Side-chain replacements in a minibinder against a YybH family protein

The target is a YybH family protein from Alphaproteobacteria, with this sequence: MPLMVKDIGPTEDVEAIRNQRRGWKDAFVAKNVEQILSYYAPGDELVSYDIMPPLEYSGLDVYRESWKNFFGAFEGSPGMDNKDLQVKCSGDIAFATNLIRLHGKMSGHDVSMWLRETCCMRKIDGKWLLVHDHVSVPMDLSNGMALTGLTPT

The starting design is a 68-residue minibinder: NPEDGALFLFALMARQKVNAMKGKKITDEELKSMISFIGEQVGLSPEMIEDLKEYFIKNGIDDLYKDV

The site combines a hydrophobic patch, including target Met52, Phe70, Phe74, Leu102, Met106, Val111 and Met113, with polar neighbors such as Asn69, Ser107 and His109. The binder lays its first helix across the patch, while its third helix and C-terminal tail touch the edges. All structures and binding effects described here are predicted by computation, and none is measured in a laboratory.

Each variant is made from the best design so far, called the template, and compared with it.

The first variant is Arg15Gly, in the binder's first helix. Arg15 hydrogen bonds to target Asn69 and to the backbones of Asn69 and Gly72, and rests against Gly72 and Ala73. This binder is predicted to bind about as avidly as the template, which stays as it is. Glycine makes no lasting target contact, and binder Asp67 also loses touch with target Gly72. The arginine's hydrogen bonds apparently bring little net benefit in this design.

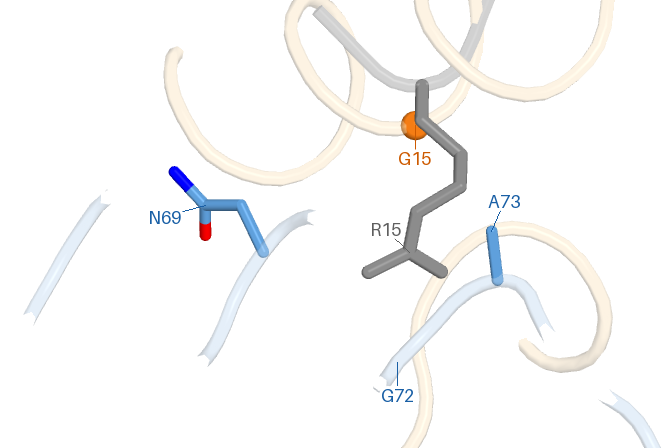
Arg15Gly beside target Asn69, Gly72 and Ala73, with the old side chain in gray, the new residue in orange and the target's residues in blue. These views use one predicted model apiece and draw its polar contacts as dashes; the discussion ignores those that don't recur across predictions.

Tyr55Arg replaces a third-helix ring that lies against target Ser107. With it installed, the design is expected to be an equivalent binder, so Tyr55 stays. The arginine touches and hydrogen bonds to target His109 instead, and binder Asp67 again leaves target Gly72. The exchange of peripheral contacts seems roughly even.

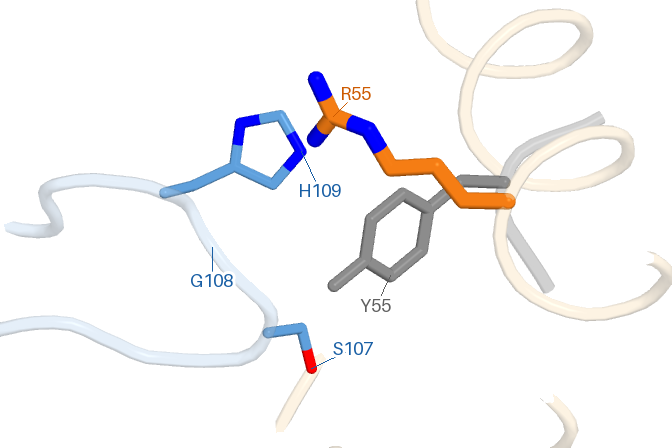
Tyr55Arg with target Ser107, Gly108 and His109.

Leu9Arg changes a first-helix leucine that sits against target Met113 and Thr148. Predicted affinity is sharply reduced, and the replacement is dropped. The binder can no longer be placed reliably on the target, so there are no new contacts to read. A likely cause is the cost of putting a long, charged side chain against a largely nonpolar surface.

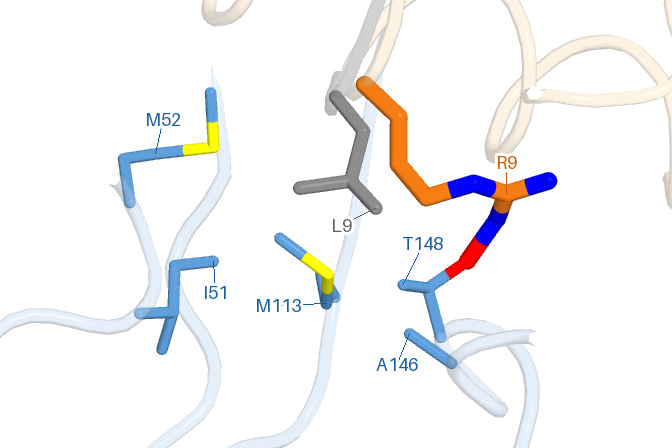
Leu9Arg among target Ile51, Met52, Met113, Ala146 and Thr148.

Phe8His alters the neighboring binder residue, whose ring nestles among target Phe70, Phe74, Leu102, Met106, Val111, Ser112 and Met113. This variant is computed to bind far more loosely, so Phe8 remains. No dependable bound arrangement emerges. Histidine is also aromatic, but it is smaller and its nitrogens need hydrogen-bond partners, which this oily pocket probably cannot supply.

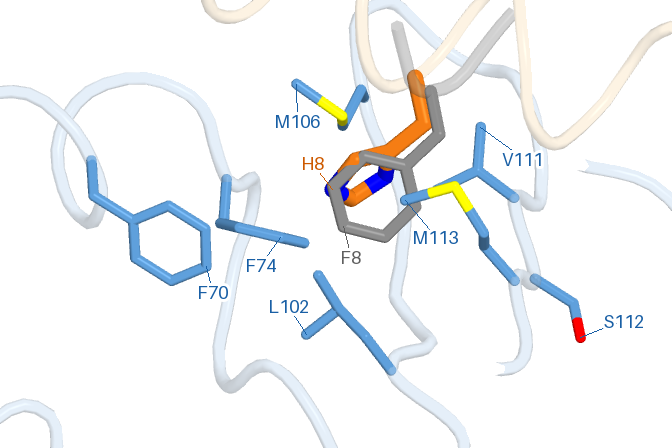
Phe8His surrounded by target Phe70, Phe74, Leu102, Met106, Val111 and Met113.

Asn19Gln lengthens a first-helix side chain that hydrogen bonds to target Asn69. The binder is predicted to bind much more avidly, and it becomes the template. Gln19 still bonds to Asn69, but contacts shift elsewhere. In the binder's tail, Val68 gains a backbone-to-backbone hydrogen bond with target Lys68, and Asp67 moves from target Gly72 to Lys68, near the like-charged target Glu65. Binder Arg15 loses its bond to the Gly72 backbone. The extra methylene may let the amide reach Asn69 in a geometry that also lets the tail settle.

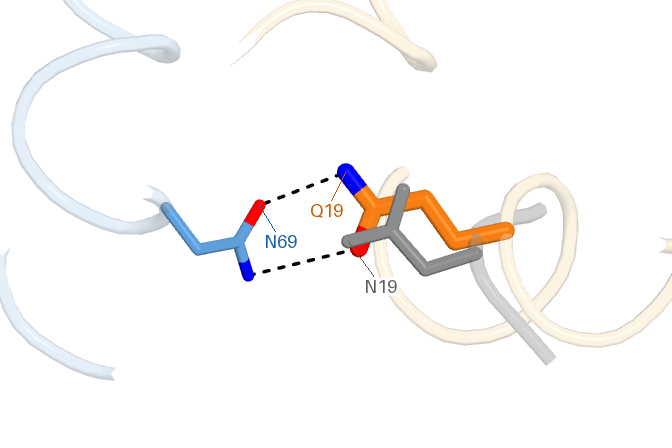
Asn19Gln next to target Asn69.

Val42Asn + Asp67Thr changes a second-helix valine that only grazes target Met145, along with the tail aspartate that touches target Lys68 near Glu65. With both installed, the design is expected to be a superior binder, and both are carried forward. Asn42 still only grazes Met145, while Thr67 rests on target Lys68 and Asn69. Relief of charge repulsion is a plausible reason, though neither replacement is tested alone.

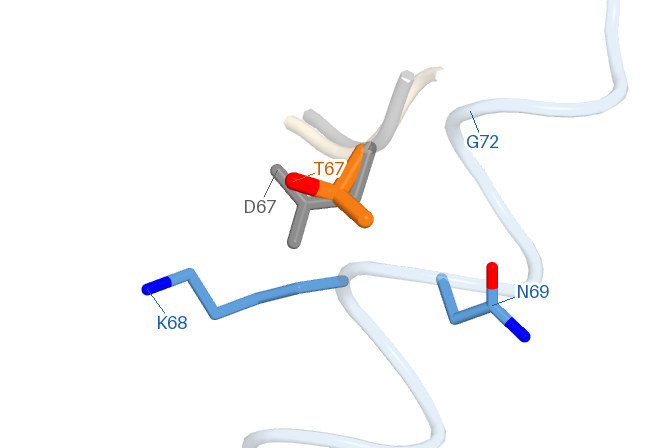
Asp67Thr with target Lys68, Asn69 and Gly72.

Ala11Phe enlarges a first-helix residue whose methyl group touches target Met106. Computed affinity improves, and Phe11 joins the template. The ring reaches target Ser107, His109 and Val111 as well as Met106. Binder Phe8, Gln16 and Tyr55 pick up contacts with target Phe74, Met52 and His109, respectively, while binder Leu12 loses one with Met106. The larger side chain probably covers surface that alanine leaves open.

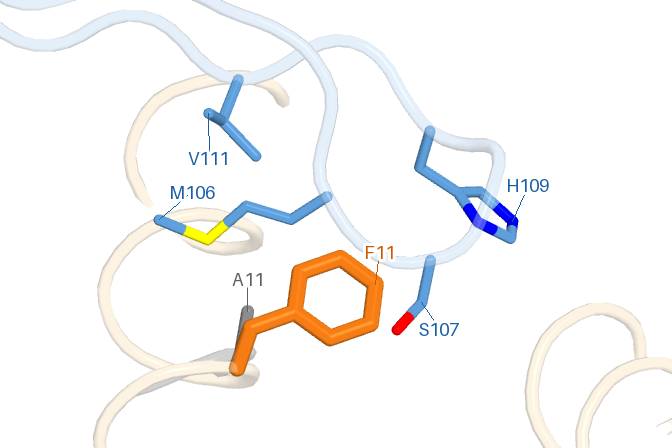
Ala11Phe against target Met106, Ser107, His109 and Val111.

Phe11Met exchanges that ring, with its contacts from target Met106 to Val111, for a flexible chain. The variant is modelled to bind much like the template, which keeps Phe11. Methionine holds on to Met106, Ser107 and His109 but misses Val111. This suggests that the position rewards hydrophobic bulk without requiring a ring.

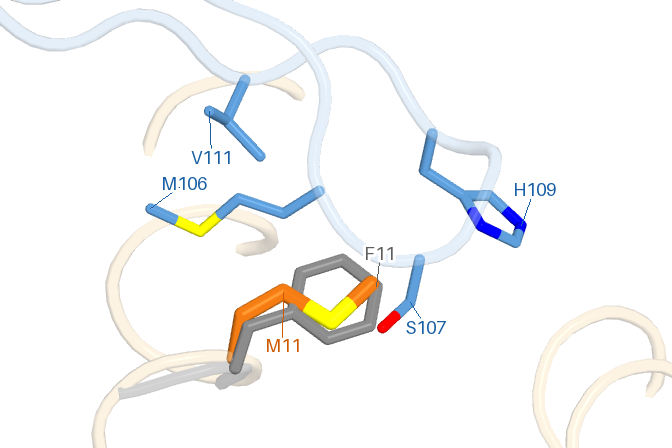
Phe11Met against target Met106, Ser107, His109 and Val111.

Gln16Lys + Gln41Glu replaces two binder glutamines. Gln16, in the first helix, touches target Met52 and hydrogen bonds to the Pro53 backbone, while Gln41, in the second, brushes target Met145. Predicted affinity is essentially unchanged, and neither replacement is kept. Lys16 preserves the hydrogen bond and leans on Pro53 in place of Met52, and Glu41 remains marginal. Either donor seems able to serve the backbone carbonyl.

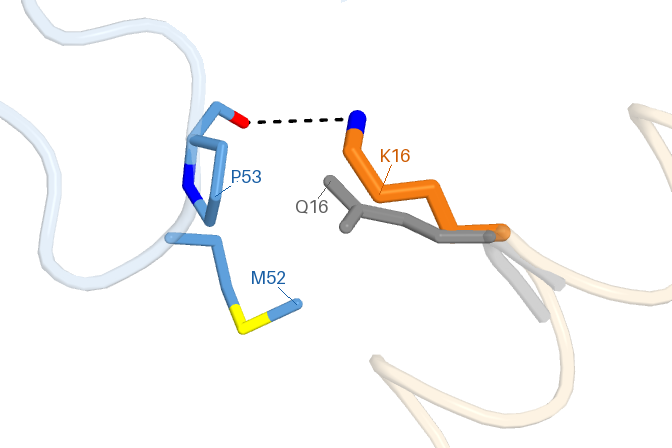
Gln16Lys beside target Met52 and Pro53.

Asp51Glu extends a third-helix acid that hydrogen bonds to target His109. This variant is computed to bind just about like the template, so Asp51 stays. Glutamate keeps the bond, and binder Tyr55 gains one to the backbone of target Ser107. Both acids can evidently reach the histidine, and the added bond may do little more than replace one to water.

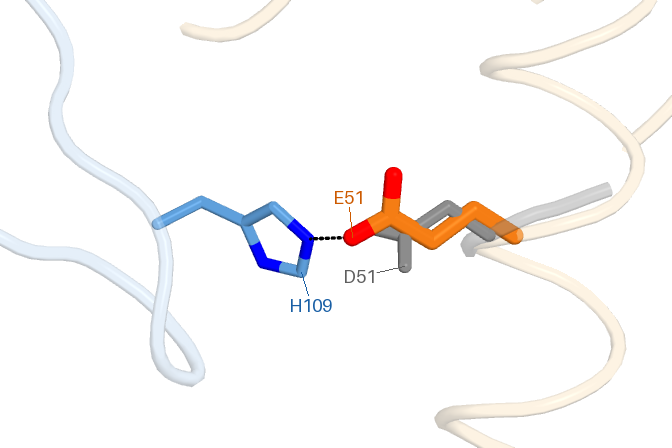
Asp51Glu next to target His109.

Asp4Ala trims a residue near the start of the first helix that touches target Val111 and Ser112 and shares a backbone hydrogen bond with Ser112. The binder is predicted to bind about as avidly as the template, which retains Asp4. Alanine makes all the same contacts, suggesting that the main chain matters more here than the carboxylate.

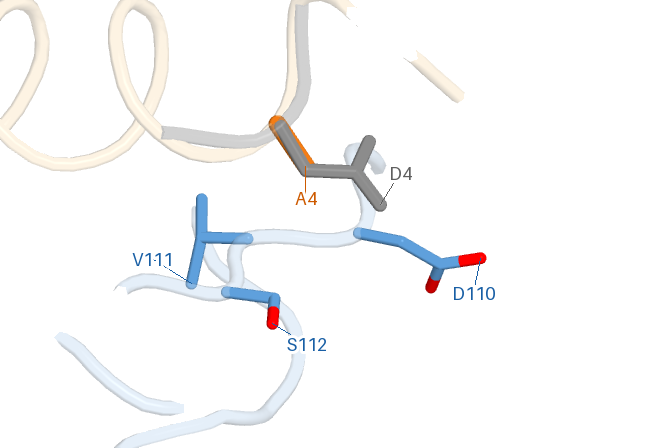
Asp4Ala alongside target Asp110, Val111 and Ser112.

Gln41His + Val68Ile changes the glutamine that skims target Met145 and the binder's last residue, which rests on target Lys68 and Phe71 and bonds to the Lys68 backbone. With the pair installed, the design is expected to be an equivalent binder, and the template stands. His41 hardly reaches Met145, and Ile68 reproduces the valine's contacts. That fits a peripheral change combined with a conservative one.

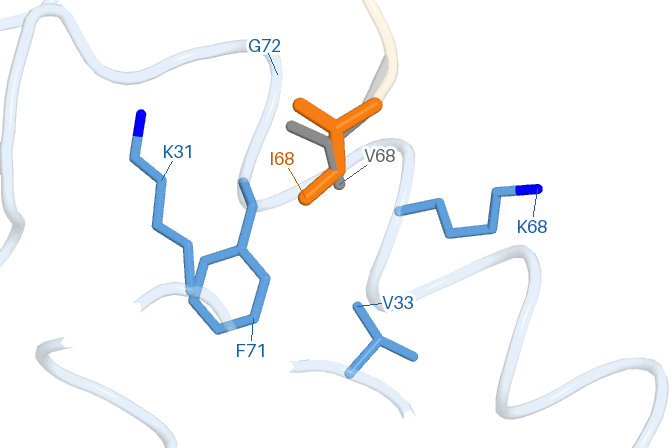
Val68Ile among target Lys31, Val33, Lys68, Phe71 and Gly72.

Arg15Ile returns to the binder arginine, which now hydrogen bonds to target Asn69, including its backbone, and touches Ala73. Predicted affinity is greatly reduced, and the variant is set aside. It has no reliable bound position. Lost arginine contacts are an incomplete explanation, since glycine is tolerated in the starting design. Isoleucine branches close to the backbone and may crowd this spot, or the present template may depend more on the arginine.

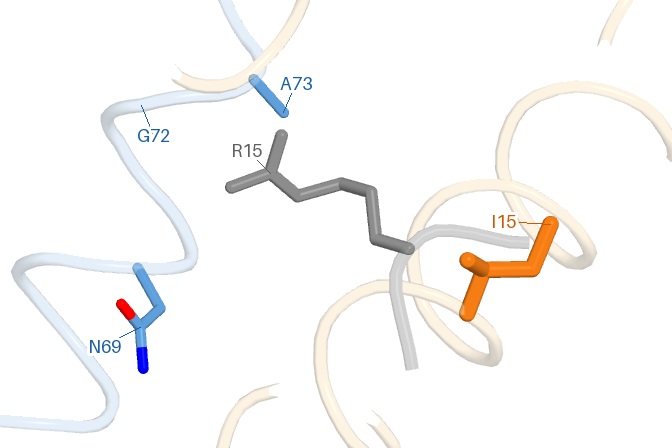
Arg15Ile beside target Asn69, Gly72 and Ala73.

Ala6Leu + Leu52Val enlarges a first-helix residue whose backbone hydrogen bonds to target Thr148 and shortens a third-helix residue lying against target His109. The variant is computed to bind far more loosely and is discarded. Leu6 keeps the backbone bond, but Val52 has no persistent target contact. Binder Phe11 loses target Val111, binder Gln16 loses target Met52, and binder Arg15 gives up a bond to target Asn69 while engaging Gly72. Binder Leu7 now touches His109. These scattered changes suggest that the first helix sits differently, and either replacement could be responsible.

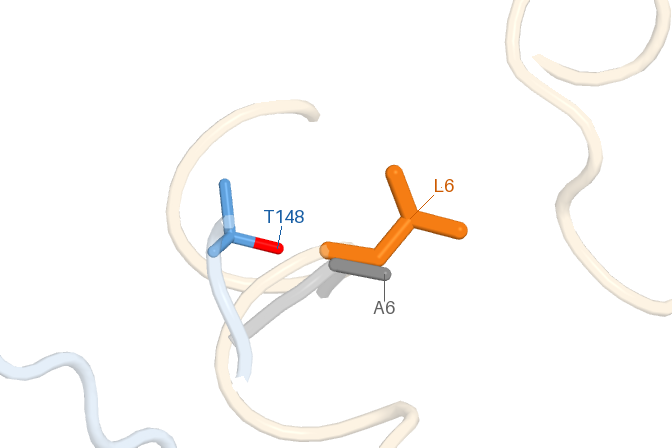
Ala6Leu next to target Thr148.

Phe8Asn puts a small amide in place of the binder ring that occupies the pocket around target Phe70, Leu102 and Met113. This binder is predicted to bind much less avidly than the template, so Phe8 stays. Its placement on the target is uncertain. As with histidine, a smaller and more polar group probably underfills the pocket and pays a price for leaving water.

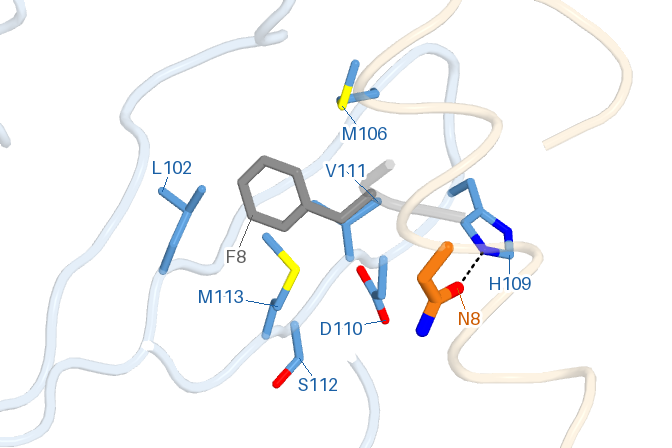
Phe8Asn with target Leu102, Met106, Val111, Met113 and their neighbors.

Leu12Trp + Arg15Ile changes two binder residues about a helical turn apart. Leu12 lies on target Met52 and Phe70, and Arg15 engages target Asn69 and Ala73. With both installed, the design is expected to be a far inferior binder, and neither is kept. No trustworthy complex is predicted. Arg15Ile alone already causes a large predicted loss, so this variant cannot tell us whether tryptophan fits at position 12.

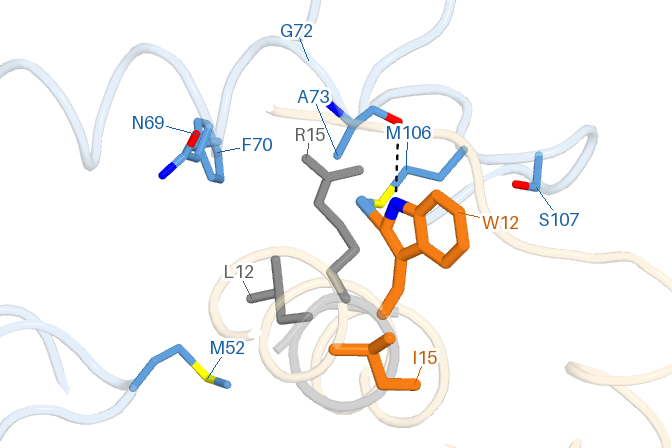
Leu12Trp + Arg15Ile near target Met52, Asn69, Phe70, Ala73 and Met106.

Phe8His + Thr67Glu replaces the binder's pocket-filling ring and the tail threonine that touches target Lys68 and Asn69. Computed affinity falls steeply, and the template is unchanged. His8 contacts target Leu102, Met106, Val111 and Met113 but misses Phe70, Phe74 and Ser112. Glu67 finds no stable partner, and binder Val68 loses its backbone bond to target Lys68. New bonds from binder Arg15 and Tyr55 to the backbones of target Gly72 and Ser107 do not compensate. Histidine alone is very costly in the starting design and may explain the result, although restoring a negative charge at position 67 could add to it.

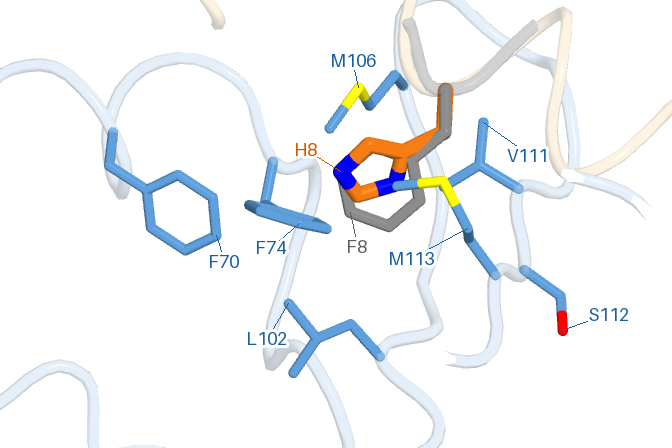
Phe8His among target Phe70, Phe74, Leu102, Met106, Val111 and Met113.

The best design overall carries Ala11Phe + Asn19Gln + Val42Asn + Asp67Thr. It is predicted to bind far better than the starting design, and its interface is modelled with confidence.

Its sequence is: NPEDGALFLFFLMARQKVQAMKGKKITDEELKSMISFIGEQNGLSPEMIEDLKEYFIKNGIDDLYKTV

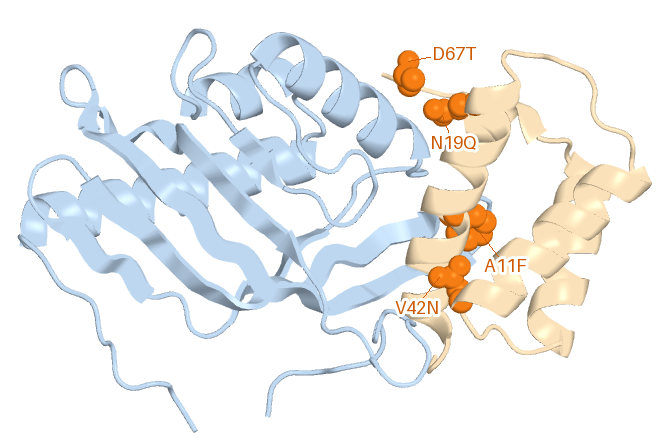
The whole final complex, with the target in pale blue, the binder in pale orange and the side chains that differ from the start as orange spheres.

Against this target, the predictions favor a first helix with a well-fitted hydrophobic face. On the binder, that means phenylalanine at position 8 for the pocket, leucine at 9 against target Met113, and a bulky nonpolar residue such as phenylalanine or methionine at 11, over target Met106. Binder Leu12 and Met13 continue the face toward target Met52, though neither is varied alone. Backbone hydrogen bonds from binder positions 4 to 6 tie the start of the helix to target Ser112 and Thr148.

Around that core, the predictions favor glutamine over asparagine at binder position 19, facing target Asn69, and a tail that lies along target Lys68, probably helped by a neutral residue at 67. They accept glutamine or lysine at 16 and either acid at 51, and are indifferent to the replacements tried at 4, 41, 55 and 68. They argue against smaller polar residues at 8, arginine at 9, isoleucine at 15, and the combination of leucine at 6 with valine at 52.